# Fitting a helical minibinder to nodulation protein L

The binder in this study covers a patch of short strands and loops near the C-terminal end of a bacterial protein, nodulation protein L. The surface mixes nonpolar side chains with lysines, arginines, acidic residues and exposed backbone.

The target sequence: MNILERMRAGELIFDTDPEYPSLYAEFEKTMKLVAQLNSGYHTPEEIRDLLGRIWGQPLDESVRMFPPFYTNFGKFTRVGRGVFINFGCTFLDRGGITLEDGVFIGPGVLLVTENHPEQPAVRRNVYAKPIVVGHGVWIGAGAVILPGVTIGEHAVVGAGAIVTKDVPAGVIVAGNPARIVRSIKTE

The starting binder, with 67 residues and three helices: MTEKEKELREKLKKAILDFYDDYNDGDEEHYEELKEMLDEWTLKELIAKAKLLAKQSKEFYEEVFGN

Co-folded model of the target and the binder:
């Protein structure tokens, strides 16, 4: 498996990995597209076209995003129909990011799949865990979703929340670390 | 509501509330507010929520719908 496949599988990638030059080449391709996306005005169709190139797949016409948008890779991001992403979001997606149908992402949201070991001796190494955002979830402005989190369908993440573990379906979480503050009727 | 339906309602409320309380690490700040909210839900609404949680948690499924 190449360095990206190993990272997607959750393997610890050493900072001395001989495949790092190929990884940085992928970052360069992505950053050029991100720079283009984030410069000047684009129509919704042009935005979807650029995002489709960044994520490596065509996007449904219902998908909408307001730039700027930031990622260092992009090819492990998948979004469903009716997904909306507001201004200034960052997806670090080497562990995989899935946004299911109807997900709304508020401005300034961080989805971070990448992590480092806590011990200083090995901290320069990197691993990743996927983020999955369930159908109809709403993530409030400025929230941070940490590696490996699954957010259950129809849940709401309050503005500024720091989500450190899976969120059950149909609840509202808020705070740092995020706690369940409400249950939502789903019928 | 029948006596059987009242028993089921209380069982479901307790299971859901305990699930949320465990998620919150027993933080009392939110417990009473969640309880008061669930106290206003109908049996139908509680059943729907329990089914949803059971899809996400095998432990919850076994506790509520097992046996």
């Amino acid at each position: 498996m190449n360095i990206l496949e190993r990272m997607r599988a959750g393997e610890l990638i050493f900072d001395t990995d001989p495949e790092y030059p190929s990884l940085y080449a992928e970052f360069e391709k992505t950053m050029k597209l991100v720079a283009q996306l984030n410069s000047g005005y684009h129509t919704p169709e042009e935005i979807r076209d650029l995002l489709g190139r960044i994520w490596g797949q065509p996007l449904d016409e219902s998908v909408r995003m307001f730039p700027p948008f930031y990622t260092n890779f992009g090819k492990f991001t998948r979004v469903g129909r009716g997904v909306f992403i507001n201004f200034g979001c960052t997806f670090l997606d080497r562990g995989g990011i899935t946004l299911e149908d109807g997900v709304f992402i508020g401005p300034g949201v961080l989805l971070v799949t990448e992590n480092h070991p806590e011990q200083p001796a090995v901290r320069r190494n990197v691993y990743a865990k996927p983020i999955v955002v369930g159908h109809g979830v709403w993530i409030g402005a400025g929230a941070v979703i940490l590696p490996g989190v699954t957010i259950g369908e129809h849940a709401v993440v309050g503005a500024g929340a720091i989500v450190t573990k899976d969120v059950p379906a149909g609840v509202i979480v808020a705070g740092n670390p995020a706690r369940i503050v409400r249950s939502i009727k789903t019928e | 509501m029948t006596e059987k339906e009242k028993e089921l309602r209380e069982k479901l409320k307790k299971a859901i509330l305990d699930f949320y309380d465990d998620y919150n690490d027993g933080d009392e700040e939110h417990y009473e507010e969640l309880k008061e909210m669930l106290d206003e839900w109908t049996l139908k609404e509680l059943i729907a929520k329990a089914k949803l949680l059971a899809k996400q948690s095998k432990e919850f499924y076994e506790e509520v719908f097992g046996n």

All structures and outcomes here come from computer prediction, and none has been checked by experiment. Each design is built from the best one so far, called the reference, and compared with it.

## The end of helix 1 and the adjoining loop

What does N24E do to the end of helix 1? The binder's N24 rests against the target's R179 and I180 and hydrogen bonds to the I180 backbone. The design comes out far behind in the prediction and is dropped. It has no reliable bound pose, so there are no new contacts to inspect. Glutamate might seem a natural partner for arginine, but it is longer than asparagine and cannot donate a hydrogen bond, which probably makes it a poor fit against this backbone.

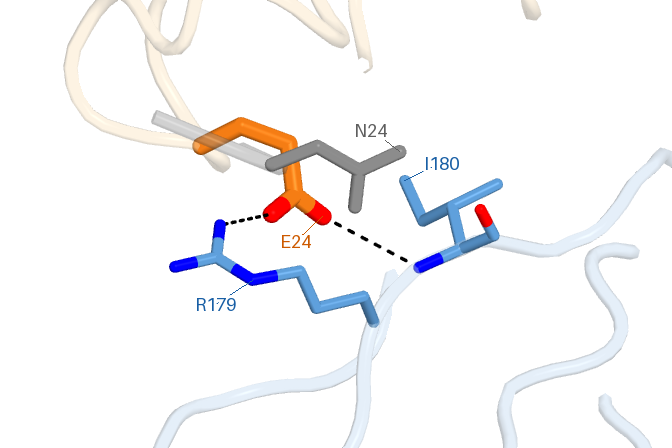
N24E beside R179 and I180, with the old side chain in gray, the new one in orange and target residues in blue. Dashes in these pictures mark polar contacts in a single prediction; a bond that most other predictions lack is treated as absent in the text.

How does the same amino acid fare in the loop, as D27E? The binder's D27 has no lasting contact with the target. Predicted affinity is essentially unchanged, and the starting design remains the reference. E27 does reach the target's R179 to form a salt bridge, but an exposed ion pair competes with water and may bring little net benefit.

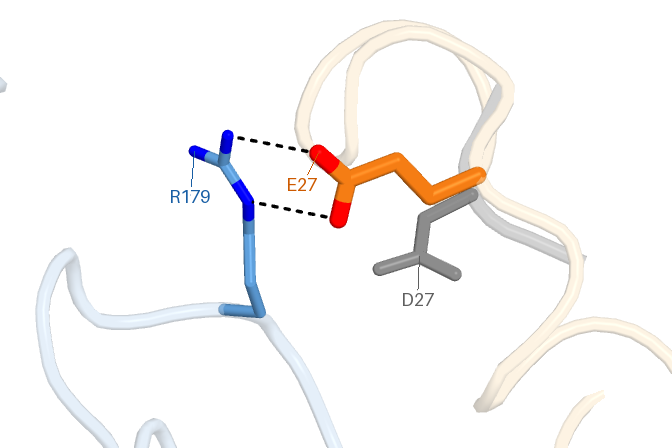
D27E shown with the target's R179.

What happens when Y23F removes a hydroxyl from helix 1? The binder's Y23 lies against the target's K165, D166, P168 and I180. Its backbone hydrogen bonds to K165, and its side chain to the D166 backbone. The mutation is predicted to be severely damaging and is not kept. No convincing placement of the binder emerges, suggesting that the hydroxyl helps seat the ring in this version of the interface.

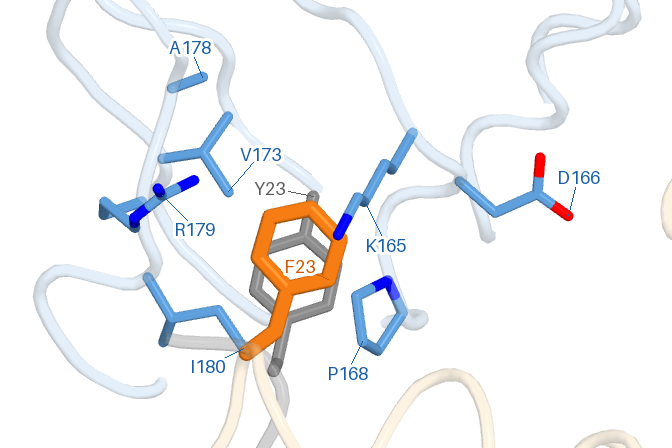
Y23F among target residues including K165, D166, P168 and I180.

## Around the target's P168 and A169

What is the effect of K49Q in helix 3? The binder's K49 hydrogen bonds to the target backbone at G170 and I184. Predicted affinity increases, and this design becomes the reference. Q49 bonds to the A169 backbone instead and leans on G170, while the binder's H30 loses contact with the target's V181. A neutral amide may suit this spot because it can satisfy backbone groups without the cost of drawing a charge out of water.

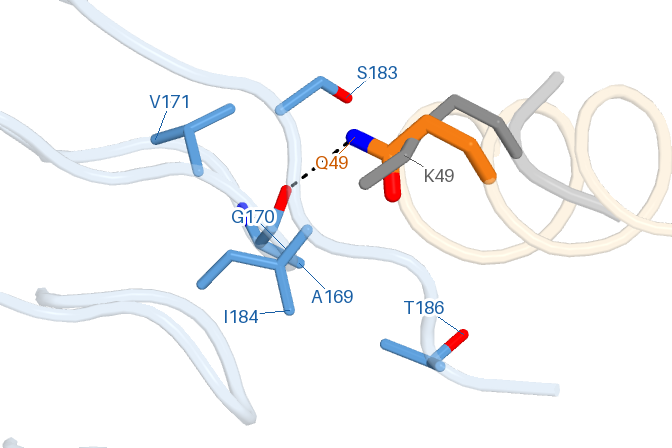
K49Q near the target's A169, G170 and I184.

And what of F19I, which trades an aromatic ring for a branched side chain? The binder's F19, in helix 1, touches only the target's P168. The design is a better predicted binder, so I19 joins Q49 in the reference.

I19 still meets P168, and the visible changes lie elsewhere. The binder's Y23 leaves D166, hydrogen bonds to the K165 backbone and gains nonpolar contact with V167 and V173, while Q49 slips off G170. The smaller residue plausibly lets the tyrosine settle more snugly into the target.

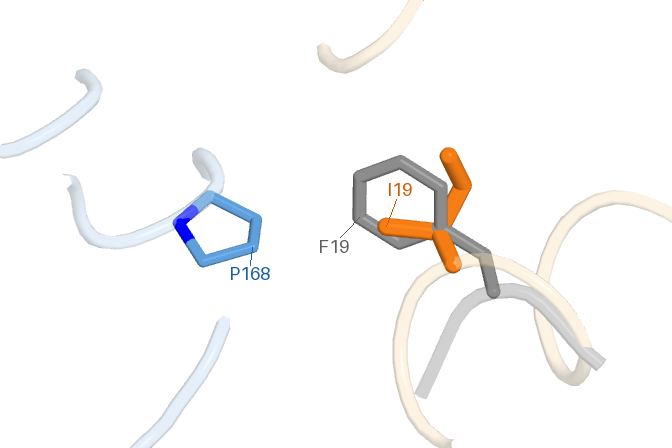
F19I next to the target's P168.

How does Y23F behave in this setting, paired with Q56V? The binder's Y23 now sits among the target's K165, V167, P168, V173, R179 and I180. Q56, in helix 3, covers P168 and A169 and hydrogen bonds to the A169 backbone. The pair comes out behind in the prediction, and neither mutation is retained.

This time F23 holds a pose, keeping the tyrosine's neighbors and adding D166, though its side chain cannot bond to the K165 backbone. V56 makes no steady contact. Either loss could explain the decline, and the ring's ability to stay put suggests that the hydroxyl's importance depends on its surroundings.

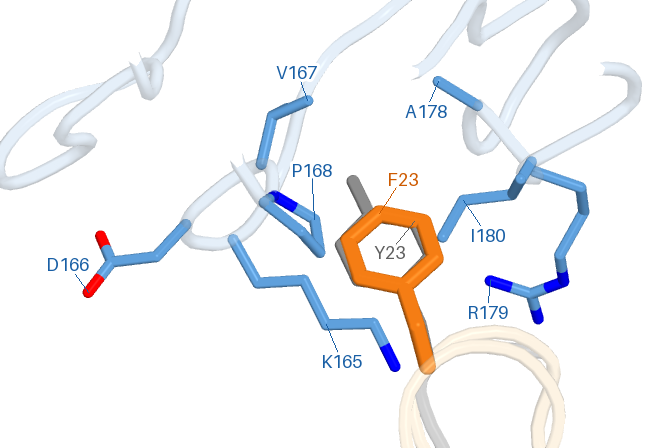
Y23F with target residues including K165, V167, P168 and I180.

## The stretch from K165 to K185

Does M37Q make a difference in helix 2? The binder's M37 lies across the target's R182 and S183. The mutation is predicted to be tolerated, with no clear gain, so the reference keeps methionine. Q37 preserves those contacts and adds a hydrogen bond to the S183 backbone. That bond may simply repay the cost of moving an amide out of water.

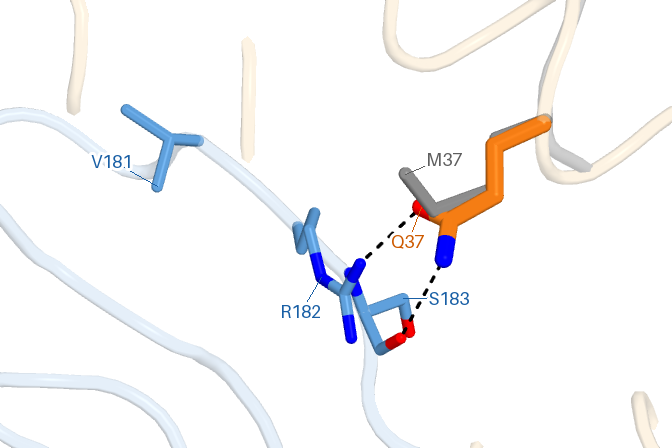
M37Q beside the target's V181, R182 and S183.

What follows from D25Q, in the loop after helix 1? The binder's D25 forms salt bridges with the target's K165 and R179. Predicted affinity decreases, and aspartate stays. Q25 touches R179 and hydrogen bonds to it, but no longer engages K165. A negative charge seems better suited than a neutral amide to a site between positive side chains.

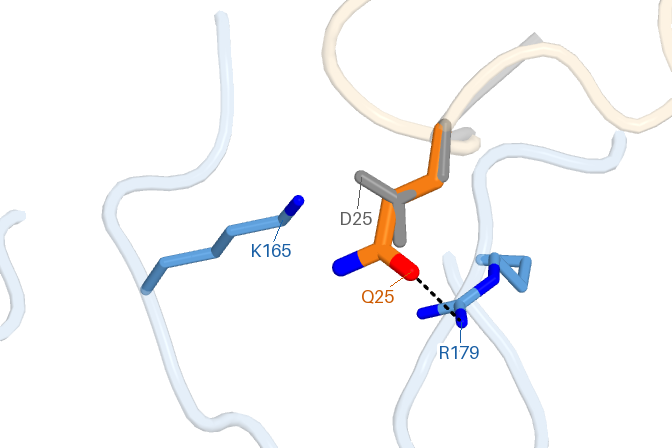
D25Q with the target's K165 and R179.

How does an aliphatic side chain compare at position 23, through Y23L? The reference tyrosine hydrogen bonds with the target's K165 and spreads over the patch that includes V167, P168, V173 and I180. The design is a far poorer predicted binder and is set aside. L23 touches only K165 and I180, the hydrogen bonds disappear, and the binder's Q56 no longer rests on A169. Leucine apparently lacks both the breadth and the polar tip that this site favors.

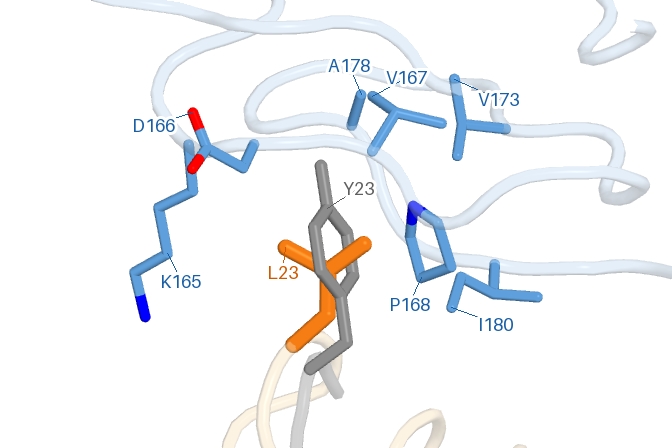
Y23L among target residues including K165, V167, P168, V173 and I180.

What if E45F and Q49L make helix 3 more hydrophobic? The binder's E45 lies against the target's K185 in a salt bridge, and Q49 hydrogen bonds to the A169 backbone. Predicted affinity falls steeply, leaving the reference as it was. F45 contacts K185 and E187, and L49 contacts G170, but neither can replace the polar interaction it removes. Greasy side chains are probably a poor match for charges and exposed backbone, although the blame cannot be divided between the mutations.

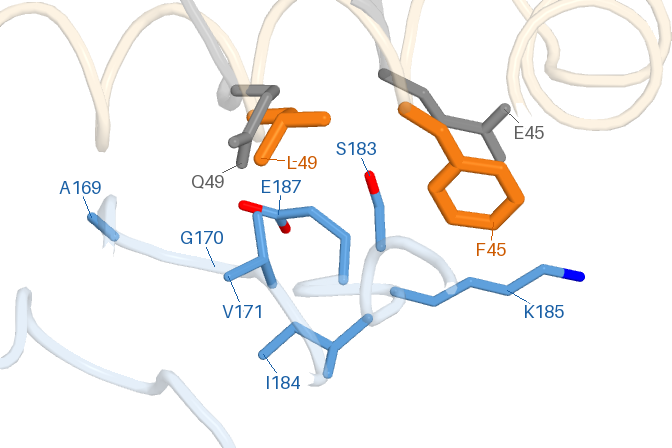
E45F and Q49L near target residues including A169, G170, K185 and E187.

## Helix 2 and the loop before it

What does M37Q do when combined with H30L? Both positions are in the binder's helix 2, where H30 touches the target's R179 and M37 touches R182 and S183. The design comes out ahead in the prediction, and both mutations enter the reference.

L30 rests on R179, while Q37 keeps to S183 and bonds to its backbone, giving up R182. Since M37Q alone was neutral on the same reference, the gain points to H30L or to the combination. Leucine may fit the hydrocarbon stem of arginine better than histidine does, though the contacts alone do not show why.

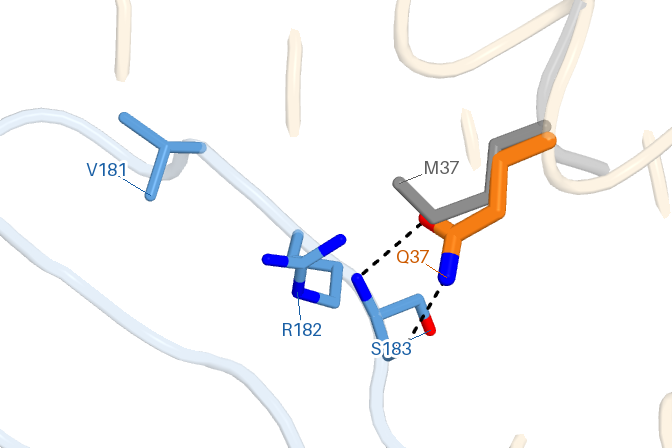
M37Q shown against the target's V181, R182 and S183.

Does side-chain length matter here, as probed by L30V? The binder's L30 has the target's R179 as its only partner. Valine gives a poorer predicted binder, so leucine is retained. V30 loses R179 and only grazes I180. It is likely too short to span the gap, and its branching next to the backbone is also less comfortable in a helix.

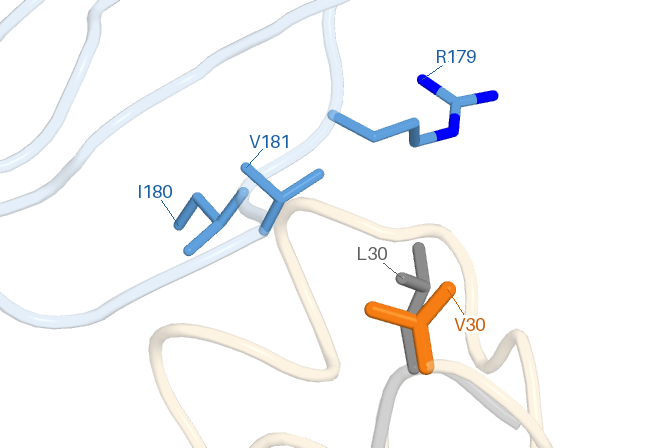
L30V near the target's R179, I180 and V181.

What about D27Y, which puts an aromatic ring in the loop? The binder's D27 still has no consistent partner on the target. The mutation is predicted to be highly damaging and is discarded. Y27 has no steady partner either, so direct contacts do not account for the result. Given that glutamate was tolerated, negative charge here may support the loop's shape or complement the basic surface nearby.

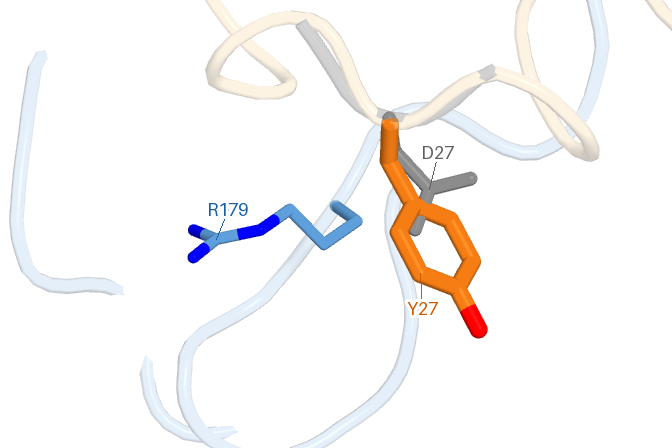
D27Y shown with the target's R179.

## Beside the target's E153 and R179

How do L52T and K55R affect helix 3? The binder's L52 nestles against the target's E153, H154 and T186, and K55 forms a salt bridge with E153. Together they lower predicted affinity, and neither is carried forward. R55 maintains the salt bridge, but T52 reaches only E153. Elsewhere, the binder's Q37 regains contact with R182. Reduced coverage at position 52 is the likelier cause, though neither mutation is examined alone.

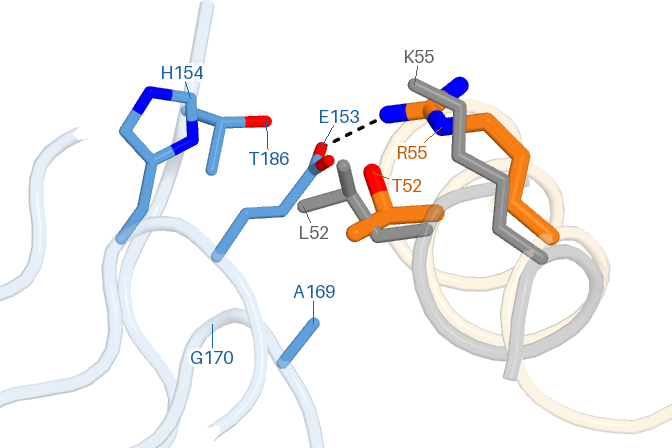
L52T and K55R with target residues including E153, H154 and T186.

What does N24M do with a flexible, nonpolar side chain? The binder's N24 still contacts the target's R179 and I180 and bonds to the I180 backbone. The design falls far behind in the prediction, and asparagine stays.

M24 merely brushes R179. The binder's Y23 loses its hydrogen bonds with K165 and its contact with V173, picking up D166, while D27 pairs with R179. As with N24E, the likely problem is the loss of a short amide that bonds to the target backbone and may also help position the neighboring tyrosine.

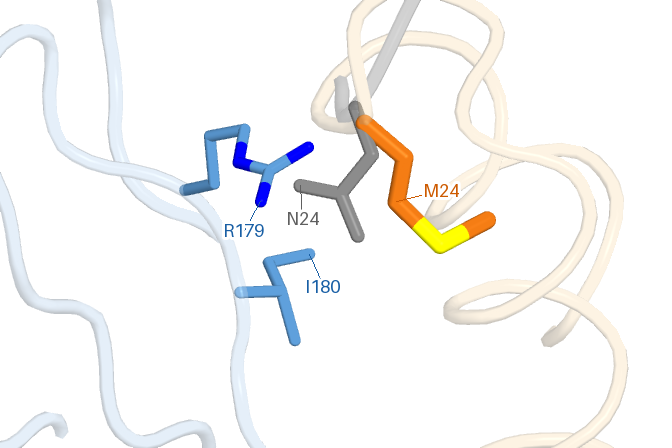
N24M beside the target's R179 and I180.

## What this target wants from a binder

The best design carries F19I, H30L, M37Q and K49Q. It is a much better predicted binder than the starting design, and its interface is modelled with confidence.

Its sequence: MTEKEKELREKLKKAILDIYDDYNDGDEELYEELKEQLDEWTLKELIAQAKLLAKQSKEFYEEVFGN

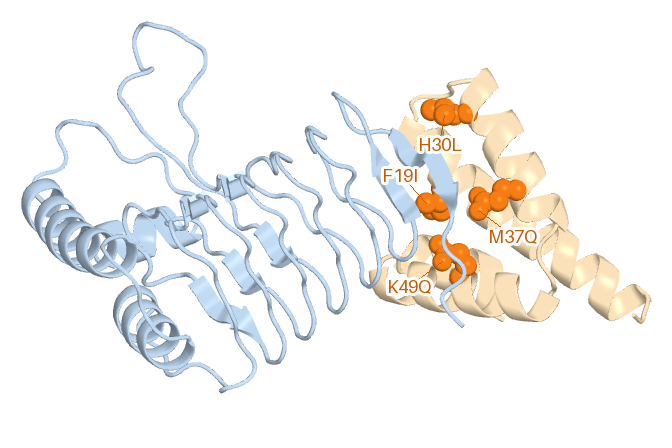
The whole final complex, with the target in pale blue, the binder in pale orange and side chains that differ from the start as orange spheres.

The predictions favor an interface centered on the binder's Y23, N24 and D25. Tyrosine covers the target's patch around V167, P168 and V173 while hydrogen bonding with K165. Asparagine meets the I180 backbone, and aspartate pairs with K165 and R179.

Around this center, they favor isoleucine over phenylalanine at binder position 19, leucine at 30 to reach the target's R179, and glutamine at 49 for the A169 backbone. Position 37 accepts methionine or glutamine. The binder's E45, L52 and Q56 look worth keeping, though the evidence comes from paired mutations. Its Y20, L34 and W41 also line the interface but are never varied.

The predictions argue against replacing Y23 or N24, neutralizing D25, shortening L30, putting tyrosine in place of the acid at 27, or making 45 and 49 hydrophobic together. An extra salt bridge or hydrogen bond does not by itself ensure higher predicted affinity. What this surface appears to favor is amides against its exposed backbone, acids near its basic residues, and nonpolar side chains sized to the space available.